# Fitting a nanobody to a CDGSH iron-binding domain

How do you grip a surface that is oily in one spot and charged in the next? This site on a bacterial iron-binding zinc finger CDGSH type domain-containing protein mixes aromatic rings, acids, bases and exposed strand backbone. A binder has to cover the rings without stranding polar groups that would otherwise be in water.

Target sequence: MSDDVVVTVQDNGPYRVKGNLKIVTPAGREFAFEGEQVWLCRCGHSENKPFCDGTHKKVGFQSVPEPKP

Starting nanobody: QVQLVESGGGLVQAGGSLTLSCVASGRISHIFVMGWFRQAPGKEREFVAAIITIDDFTNYADSVKGRFTISRDDAKNTVYLQMNSLKPEETAVYYCAALSWSAMTTKADSYNYWGQGTQVTVSS

This is the structural model for those sequences.
């Protein structure tokens, strides 16, 4: 569907999110960003959370998740 | 604090090929996207292609898909634009641009850093 937000879980890396989204704190305050796709931290080590900053490579993050059968 | 230097422009016949290079230097640890825009005489700057350093994801303007290829060499902090099957209407100044977000956009106003430009002239 053209309205879907698609999250791609990169091997050993970030979430790549395509679609129209807002990123907010629990209080509803928005994190600014520009673009139709954004890379979000999955390794937990970014210094610019929630955004990926490449740190997953530095810490050797290893994760290749698969859907459950 | 970030300098972008383009090279590789020149004169080429229609149907020909050209490779542009852009070298980033300075405080580049927070540069996540590098890409190319172009500006033809009397027109606004338009998006051509971009690549993100996170996972080398690429985005292309529809008008260049299948003919242009963007790539990068992380060790050299360099981005390349291989332009094949060039058309006369692709005559323009080509600008390297960089973005300090881990996000992909085609809007020139969103890019933080710009090079001086390199002229590409495609003769018929």

Every structure and outcome here is computed, and none has been tested in an experiment. Numbering runs sequentially along each chain, with no antibody scheme.

At the start, the nanobody's CDR3 pairs backbone to backbone with target E36, Q37 and W39. CDR2 gathers around W39 and reaches target K57, while CDR1 touches target D53. In each round, a script makes substitutions in the best nanobody design so far.

## Round 1: S110V

Binder S110, in CDR3, touches target E34 and hydrogen bonds to it. With valine there, the design is about level by the score and is not kept. Valine still touches E34 but has no hydroxyl, which suggests that this hydrogen bond is dispensable.

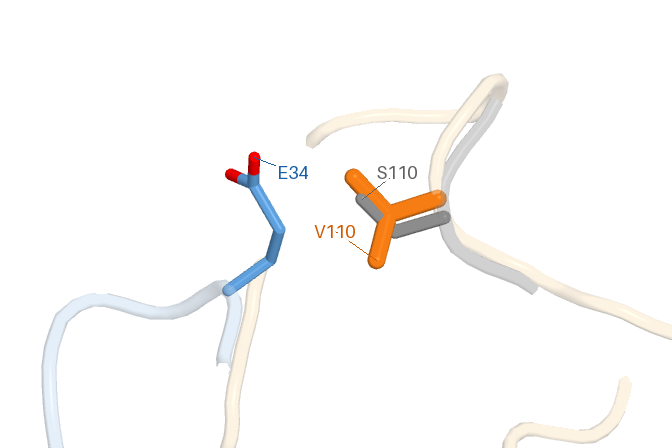
S110V beside target E34, with the old side chain in gray, the new one in orange and the target in blue. These views use one predicted model apiece and draw its polar contacts as dashes; a bond that most other predictions lack is treated as absent in the text.

## Round 2: I52M + A103V + S110V

In CDR2, I52 rests against target W39. In CDR3, A103 touches target V38 and S110 bonds to E34. The trio is predicted to strengthen binding and becomes the best design so far.

M52 and V110 keep their partners, and V103 adds target F33, although CDR2 loses a few contacts elsewhere. Fuller hydrophobic packing may explain the gain. S110V was neutral alone, but the other two cannot be separated.

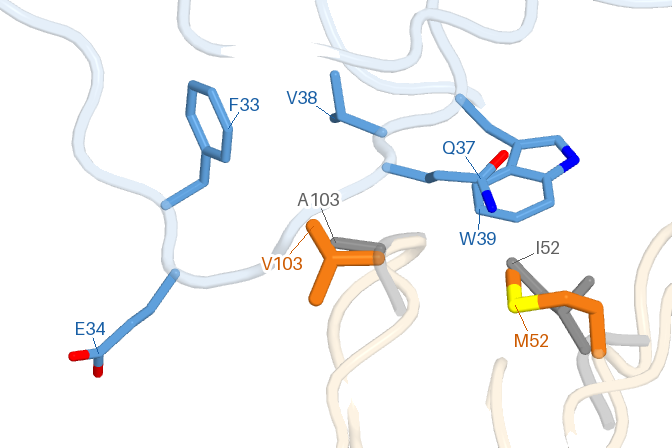
A103V and I52M with target F33, E34, Q37, V38 and W39.

## Round 3: F32I + D55S

F32, in CDR1, lies against target D53, while CDR2's D55 hydrogen bonds to target Q10 and W39. Changing both is far inferior by the score, and the pair is dropped. The model can no longer place the nanobody reliably, so there are no new contacts to read. Losing the ring, the carboxylate or both could be responsible.

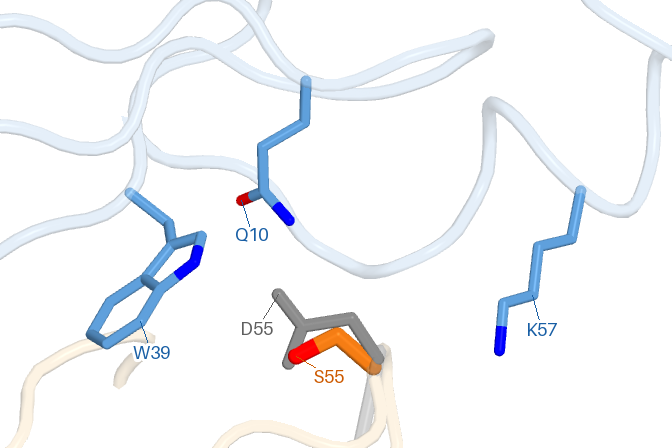
D55S with target Q10, W39 and K57.

## Round 4: I54L + D109H

CDR2's I54 touches target C52 and makes a backbone hydrogen bond to target K57. D109, in CDR3, has no lasting partner. This design is superior by the score and is carried forward.

L54 keeps the backbone bond and shifts onto target G54, while H109 touches and hydrogen bonds to E34. Replacing an acid with a hydrogen bond donor near a glutamate makes chemical sense, though leucine may contribute too.

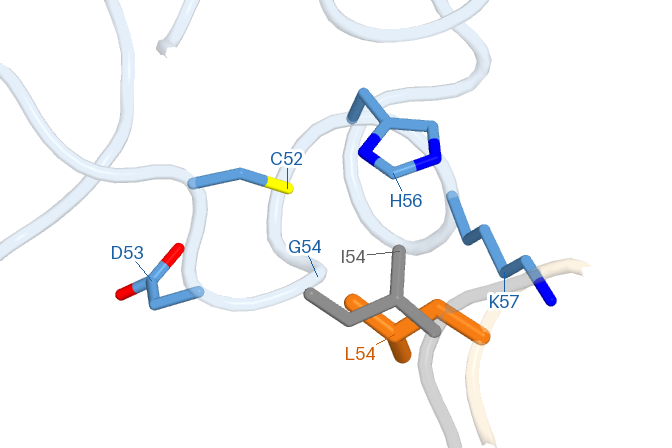
I54L with target C52, D53, G54, H56 and K57.

## Round 5: S102F

S102, in CDR3, pairs its backbone with target W39, and its hydroxyl bonds to the backbone of W39 and C52. Phenylalanine is predicted to weaken binding, so serine stays.

The ring touches target W39, C52 and D53, and the backbone pairing survives, but the hydroxyl's bonds are gone. Binder V103 also loses target F33. Added bulk seems a poor exchange for satisfying the target's backbone.

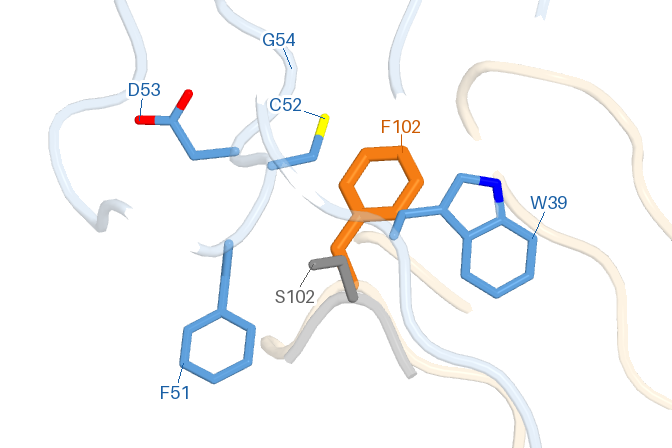
S102F with target W39, F51, C52, D53 and G54.

## Round 6: F32D

Here the CDR1 ring lying against target D53 becomes an aspartate. The result is a large predicted weakening of binding, and it is discarded. D32 finds no stable partner, and binder L54 slips from target G54 to C52. Losing the ring's broad surface is a likely cause, perhaps compounded by placing one acid near another.

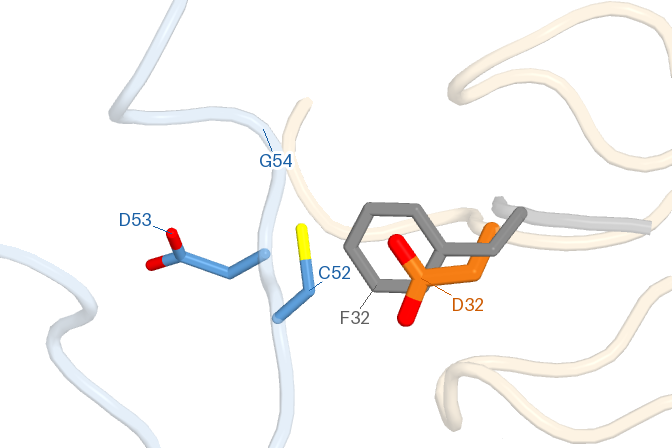
F32D with target C52, D53 and G54.

## Round 7: F57M + K107N + V110W

CDR2's F57 spans target R16, Q37 and W39. In CDR3, K107 only grazes target E34 and E36, and V110 touches E34. Together the substitutions are inferior by the score and are left behind.

N107 and W110 both hydrogen bond to E34, and binder D55 gains a salt bridge to target R16. However, M57 loses Q37, and binder T105, T106 and H109 lose hydrogen bonds to the two glutamates. The new contacts may simply displace more useful ones.

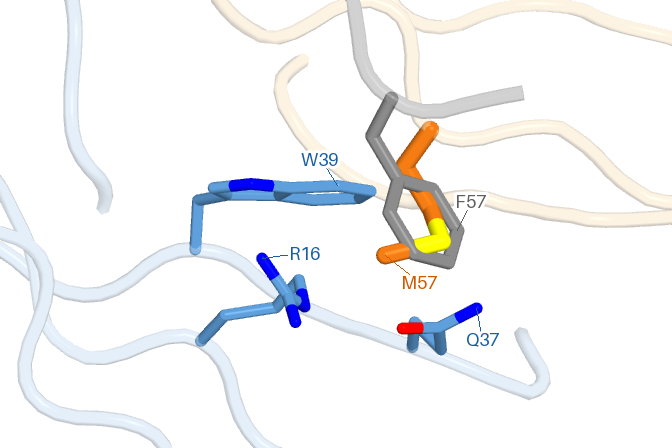
F57M with target R16, Q37 and W39.

## Round 8: F32L + L54G

Binder F32 covers target D53, and binder L54 touches target G54 while bonding through its backbone to K57. By the score, the pair is far inferior and goes no further. No dependable complex emerges. Both substitutions remove surface facing the same target loop, and glycine may also loosen CDR2.

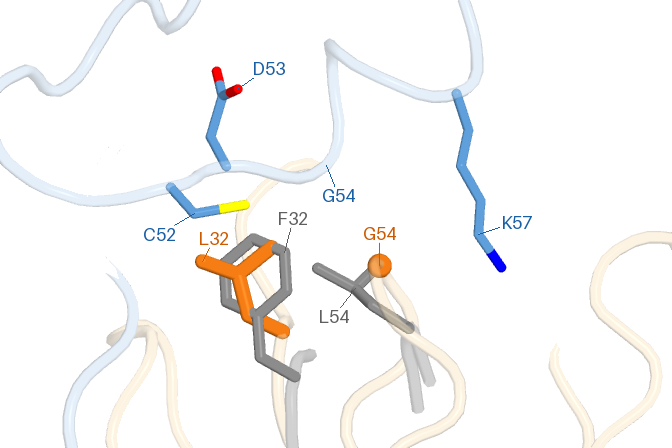
L54G and F32L with target C52, D53, G54 and K57.

## Round 9: W101F + T106Y

In CDR3, W101 now touches only target F51, and T106 makes a backbone hydrogen bond to target E36. The pair is predicted to strengthen binding, giving a new best design so far.

F101 reaches both F33 and F51 on the target. Y106 keeps the backbone bond and adds packing against E36, while binder K107 forms a salt bridge with E34. The loop appears to sit more snugly, though either substitution could be responsible.

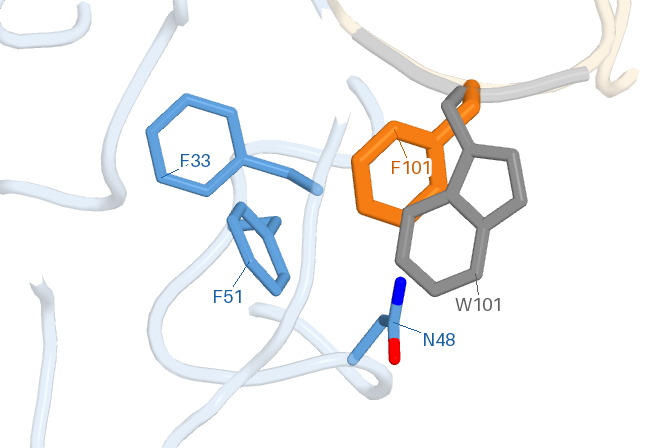
W101F with target F33, N48 and F51.

## Round 10: F101W + S102E

Binder F101 contacts target F33 and F51, and S102 bonds to the backbone of target W39 and C52. These substitutions are predicted to weaken binding sharply and are rejected. The nanobody's placement becomes uncertain. Tryptophan was compatible with earlier complexes, so suspicion falls on glutamate, which is longer than serine and cannot donate its hydrogen bonds.

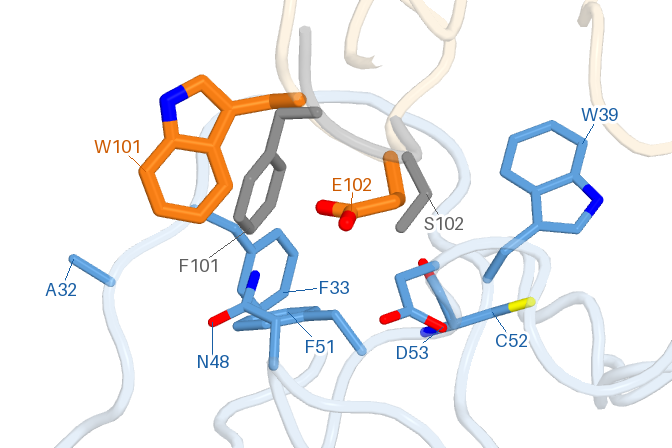
S102E and F101W with target A32, F33, W39, N48, F51, C52 and D53.

## Round 11: L54Q + H109K

Binder L54 meets target G54 and K57, while H109 touches and hydrogen bonds to target E34. The variant is far inferior by the score, so both residues stay as they were.

Q54 retains the backbone bond to K57 but loses the packing. K109 trades histidine's contacts for a salt bridge with E34. An exposed charge pair may be worth less than the close contacts given up at the two positions.

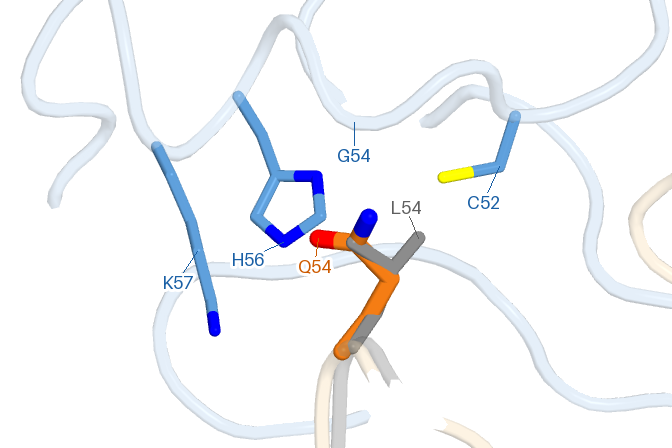
L54Q with target C52, G54, H56 and K57.

## Round 12: D55F

Binder D55 hydrogen bonds to target Q10 and W39. A phenylalanine in its place is predicted to weaken binding and is not adopted. The ring finds target P14, W39 and H56 but can make neither of aspartate's bonds. This spot seems to value a polar acceptor over more hydrophobic surface.

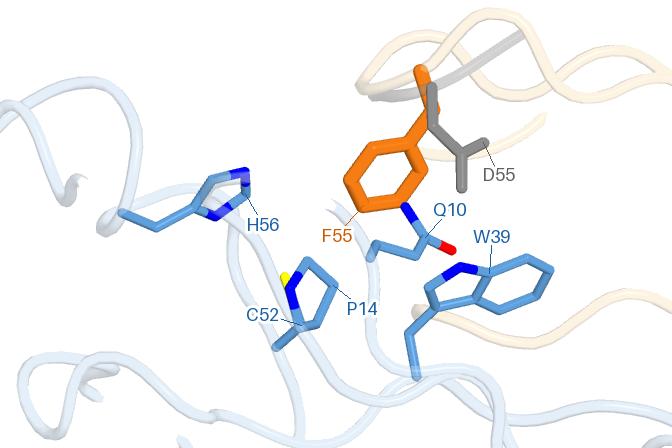
D55F with target Q10, P14, W39, C52 and H56.

## Round 13: S102W + K107Y

Binder S102 bonds to the target's backbone, and K107 forms its salt bridge with target E34. With two aromatics there, the design is inferior by a wide margin in the score and is set aside.

W102 spreads over target W39, C52, D53, G54 and H56, and Y107 lies against E36. The hydroxyl's bonds, the salt bridge and binder D55's bond to W39 all disappear. As in round 5, packing seems unable to replace well-placed polar contacts.

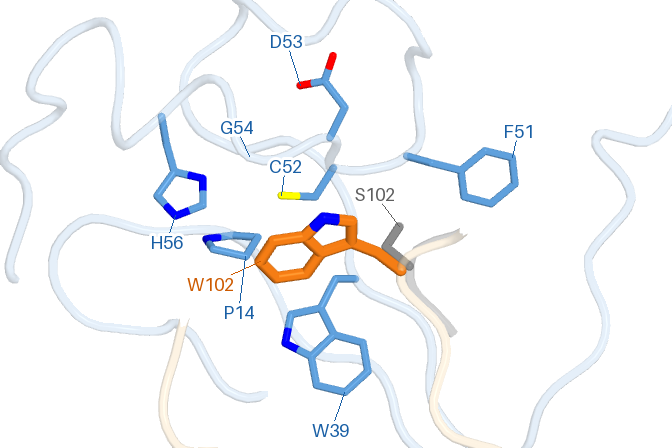
S102W with target P14, W39, F51, C52, D53, G54 and H56.

## Round 14: L54I + V103L

Binder L54 rests on target G54, and V103 touches target F33 and V38. Predicted binding weakens greatly, and neither substitution is kept.

I54 moves to target W39 and C52. L103 retains V38 but leaves F33 for E34 and G35. Both side chains remain hydrophobic, so shape is the likelier problem, although the contacts do not explain a drop this large.

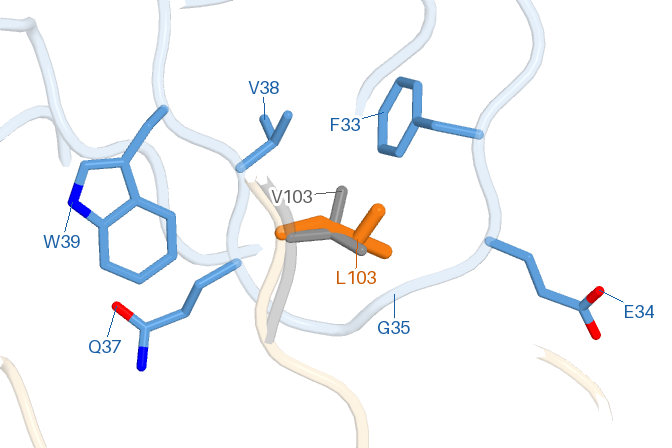
V103L with target F33, E34, G35, Q37, V38 and W39.

## Round 15: F57W + Y106F

Binder F57 lies across target R16, Q37 and W39, while Y106 touches E36 and bonds to it through the backbone. The score puts this pair in the inferior position, and it is dropped. F106 preserves tyrosine's contacts, whereas W57 loses Q37. That hints at a poorer fit for the larger ring without clearing Y106F.

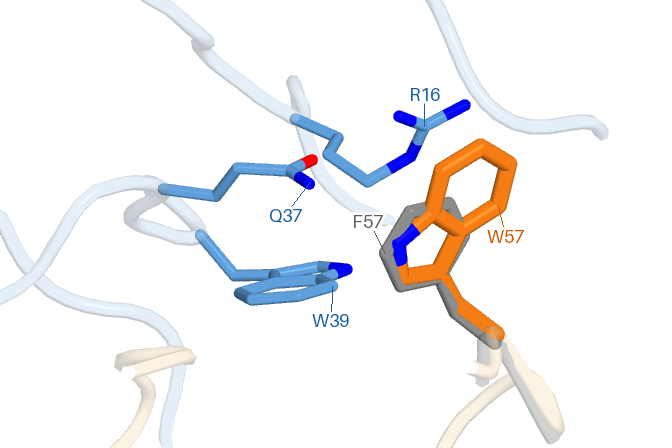
F57W with target R16, Q37 and W39.

## Round 16: S102M + T105K

Both CDR3 hydroxyls hydrogen bond to the target, S102 to the backbone of W39 and C52, and T105 to E36. Replacing them is predicted to weaken binding severely, and both are retained. The model settles on no trustworthy arrangement. Long side chains may not fit so near the paired backbones, even though lysine's charge complements E36.

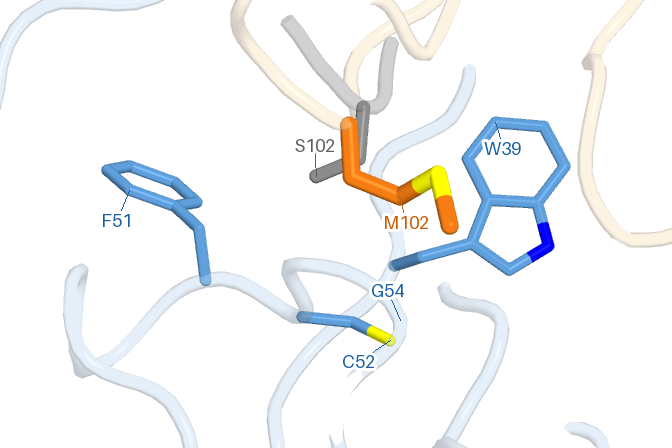
S102M with target W39, F51, C52 and G54.

## Round 17: F101L

Binder F101 touches the rings of target F33 and F51. Leucine is superior by the score and joins the best design so far.

L101 touches only F51, while binder V103 gains target G35. An aromatic ring appears unnecessary here, and a smaller hydrophobic side chain may let the neighboring part of CDR3 settle closer.

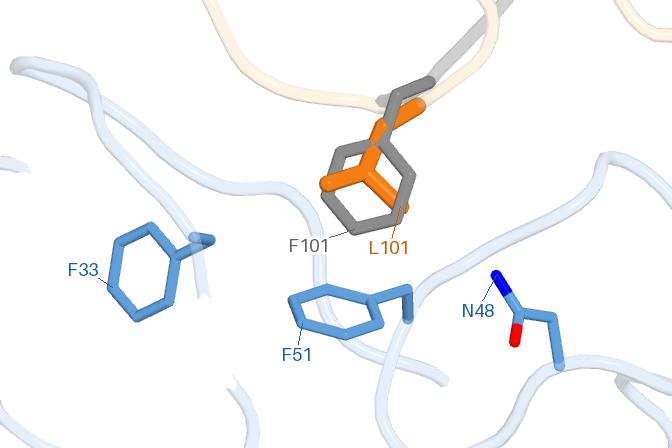
F101L with target F33, N48 and F51.

## Round 18: M52I + F57Y + V110A

Binder M52 touches target W39, F57 spans R16, Q37 and W39, and V110 touches E34. This combination is far inferior by the score and is not carried forward.

I52 and Y57 keep their partners, and Y57 even adds a hydrogen bond to Q37. However, A110 hardly reaches E34, binder T105 loses its bond to E36, and binder L54 leaves target G54. Several small shifts may add up, with no single clear culprit.

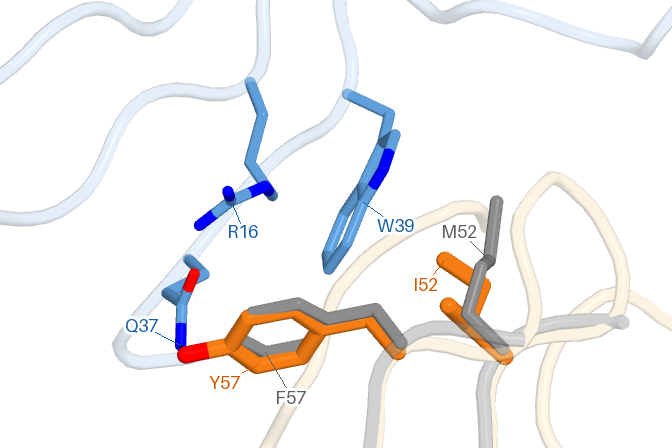
F57Y and M52I with target R16, Q37 and W39.

## Round 19: F32S

The CDR1 ring against target D53 is now replaced by a small, neutral serine. Binding is predicted to be much weaker, so F32 stays. S32 holds no consistent contact, and binder L54 again leaves target G54. Since serine and aspartate both do so poorly, the missing ring is a better explanation than charge repulsion alone.

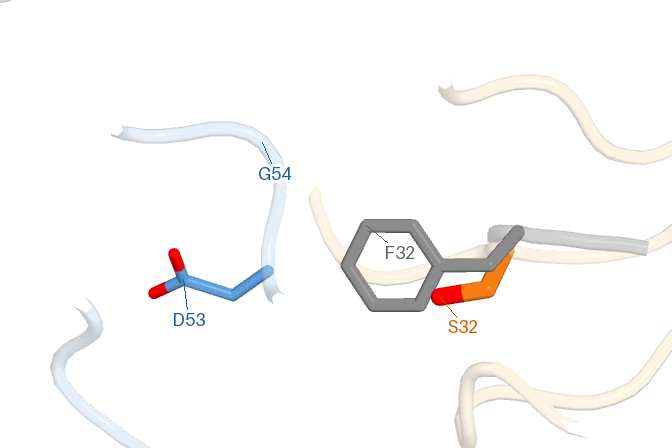
F32S with target D53 and G54.

## The resulting design

The best design overall comes from round 17. It differs from the start by I52M + I54L + W101L + A103V + T106Y + D109H + S110V. It is far superior to the start by the score, and its interface is predicted with confidence.

Final nanobody: QVQLVESGGGLVQAGGSLTLSCVASGRISHIFVMGWFRQAPGKEREFVAAIMTLDDFTNYADSVKGRFTISRDDAKNTVYLQMNSLKPEETAVYYCAALSLSVMTYKAHVYNYWGQGTQVTVSS

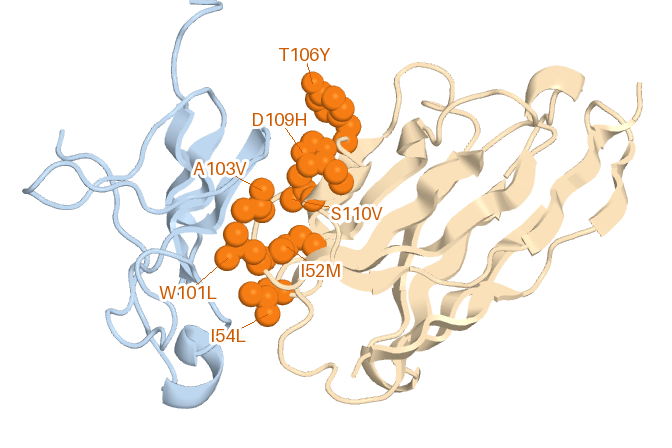
The final complex, with the target in pale blue, the binder in pale orange and side chains that differ from the start as orange spheres.

## What this target wants

The predictions favor a CDR3 that pairs with the backbone of target E36, Q37 and W39 through binder positions 102 and 104. Serine suits 102, where its hydroxyl reaches the backbone of W39 and C52. Modest hydrophobic residues flank it, with L101 against target F51 and V103 against F33 and V38.

Outside CDR3, the predictions favor phenylalanine at binder position 32 over target D53, and aspartate at 55 to accept hydrogen bonds from Q10 and W39. Binder M52, L54 and F57 supply packing around W39 and the adjoining loop. Target E34 and E36 are met by donors, a positive charge and close packing from binder residues 105 to 107, 109 and 110. Support for these last two groups is less direct, since it comes mostly from combined substitutions.

The predictions argue against removing the ring at binder position 32, enlarging 102, or trading the acid at 55 for a hydrophobic ring. On this surface, extra contacts tend not to pay when they cost hydrogen bonds to the target's central strand.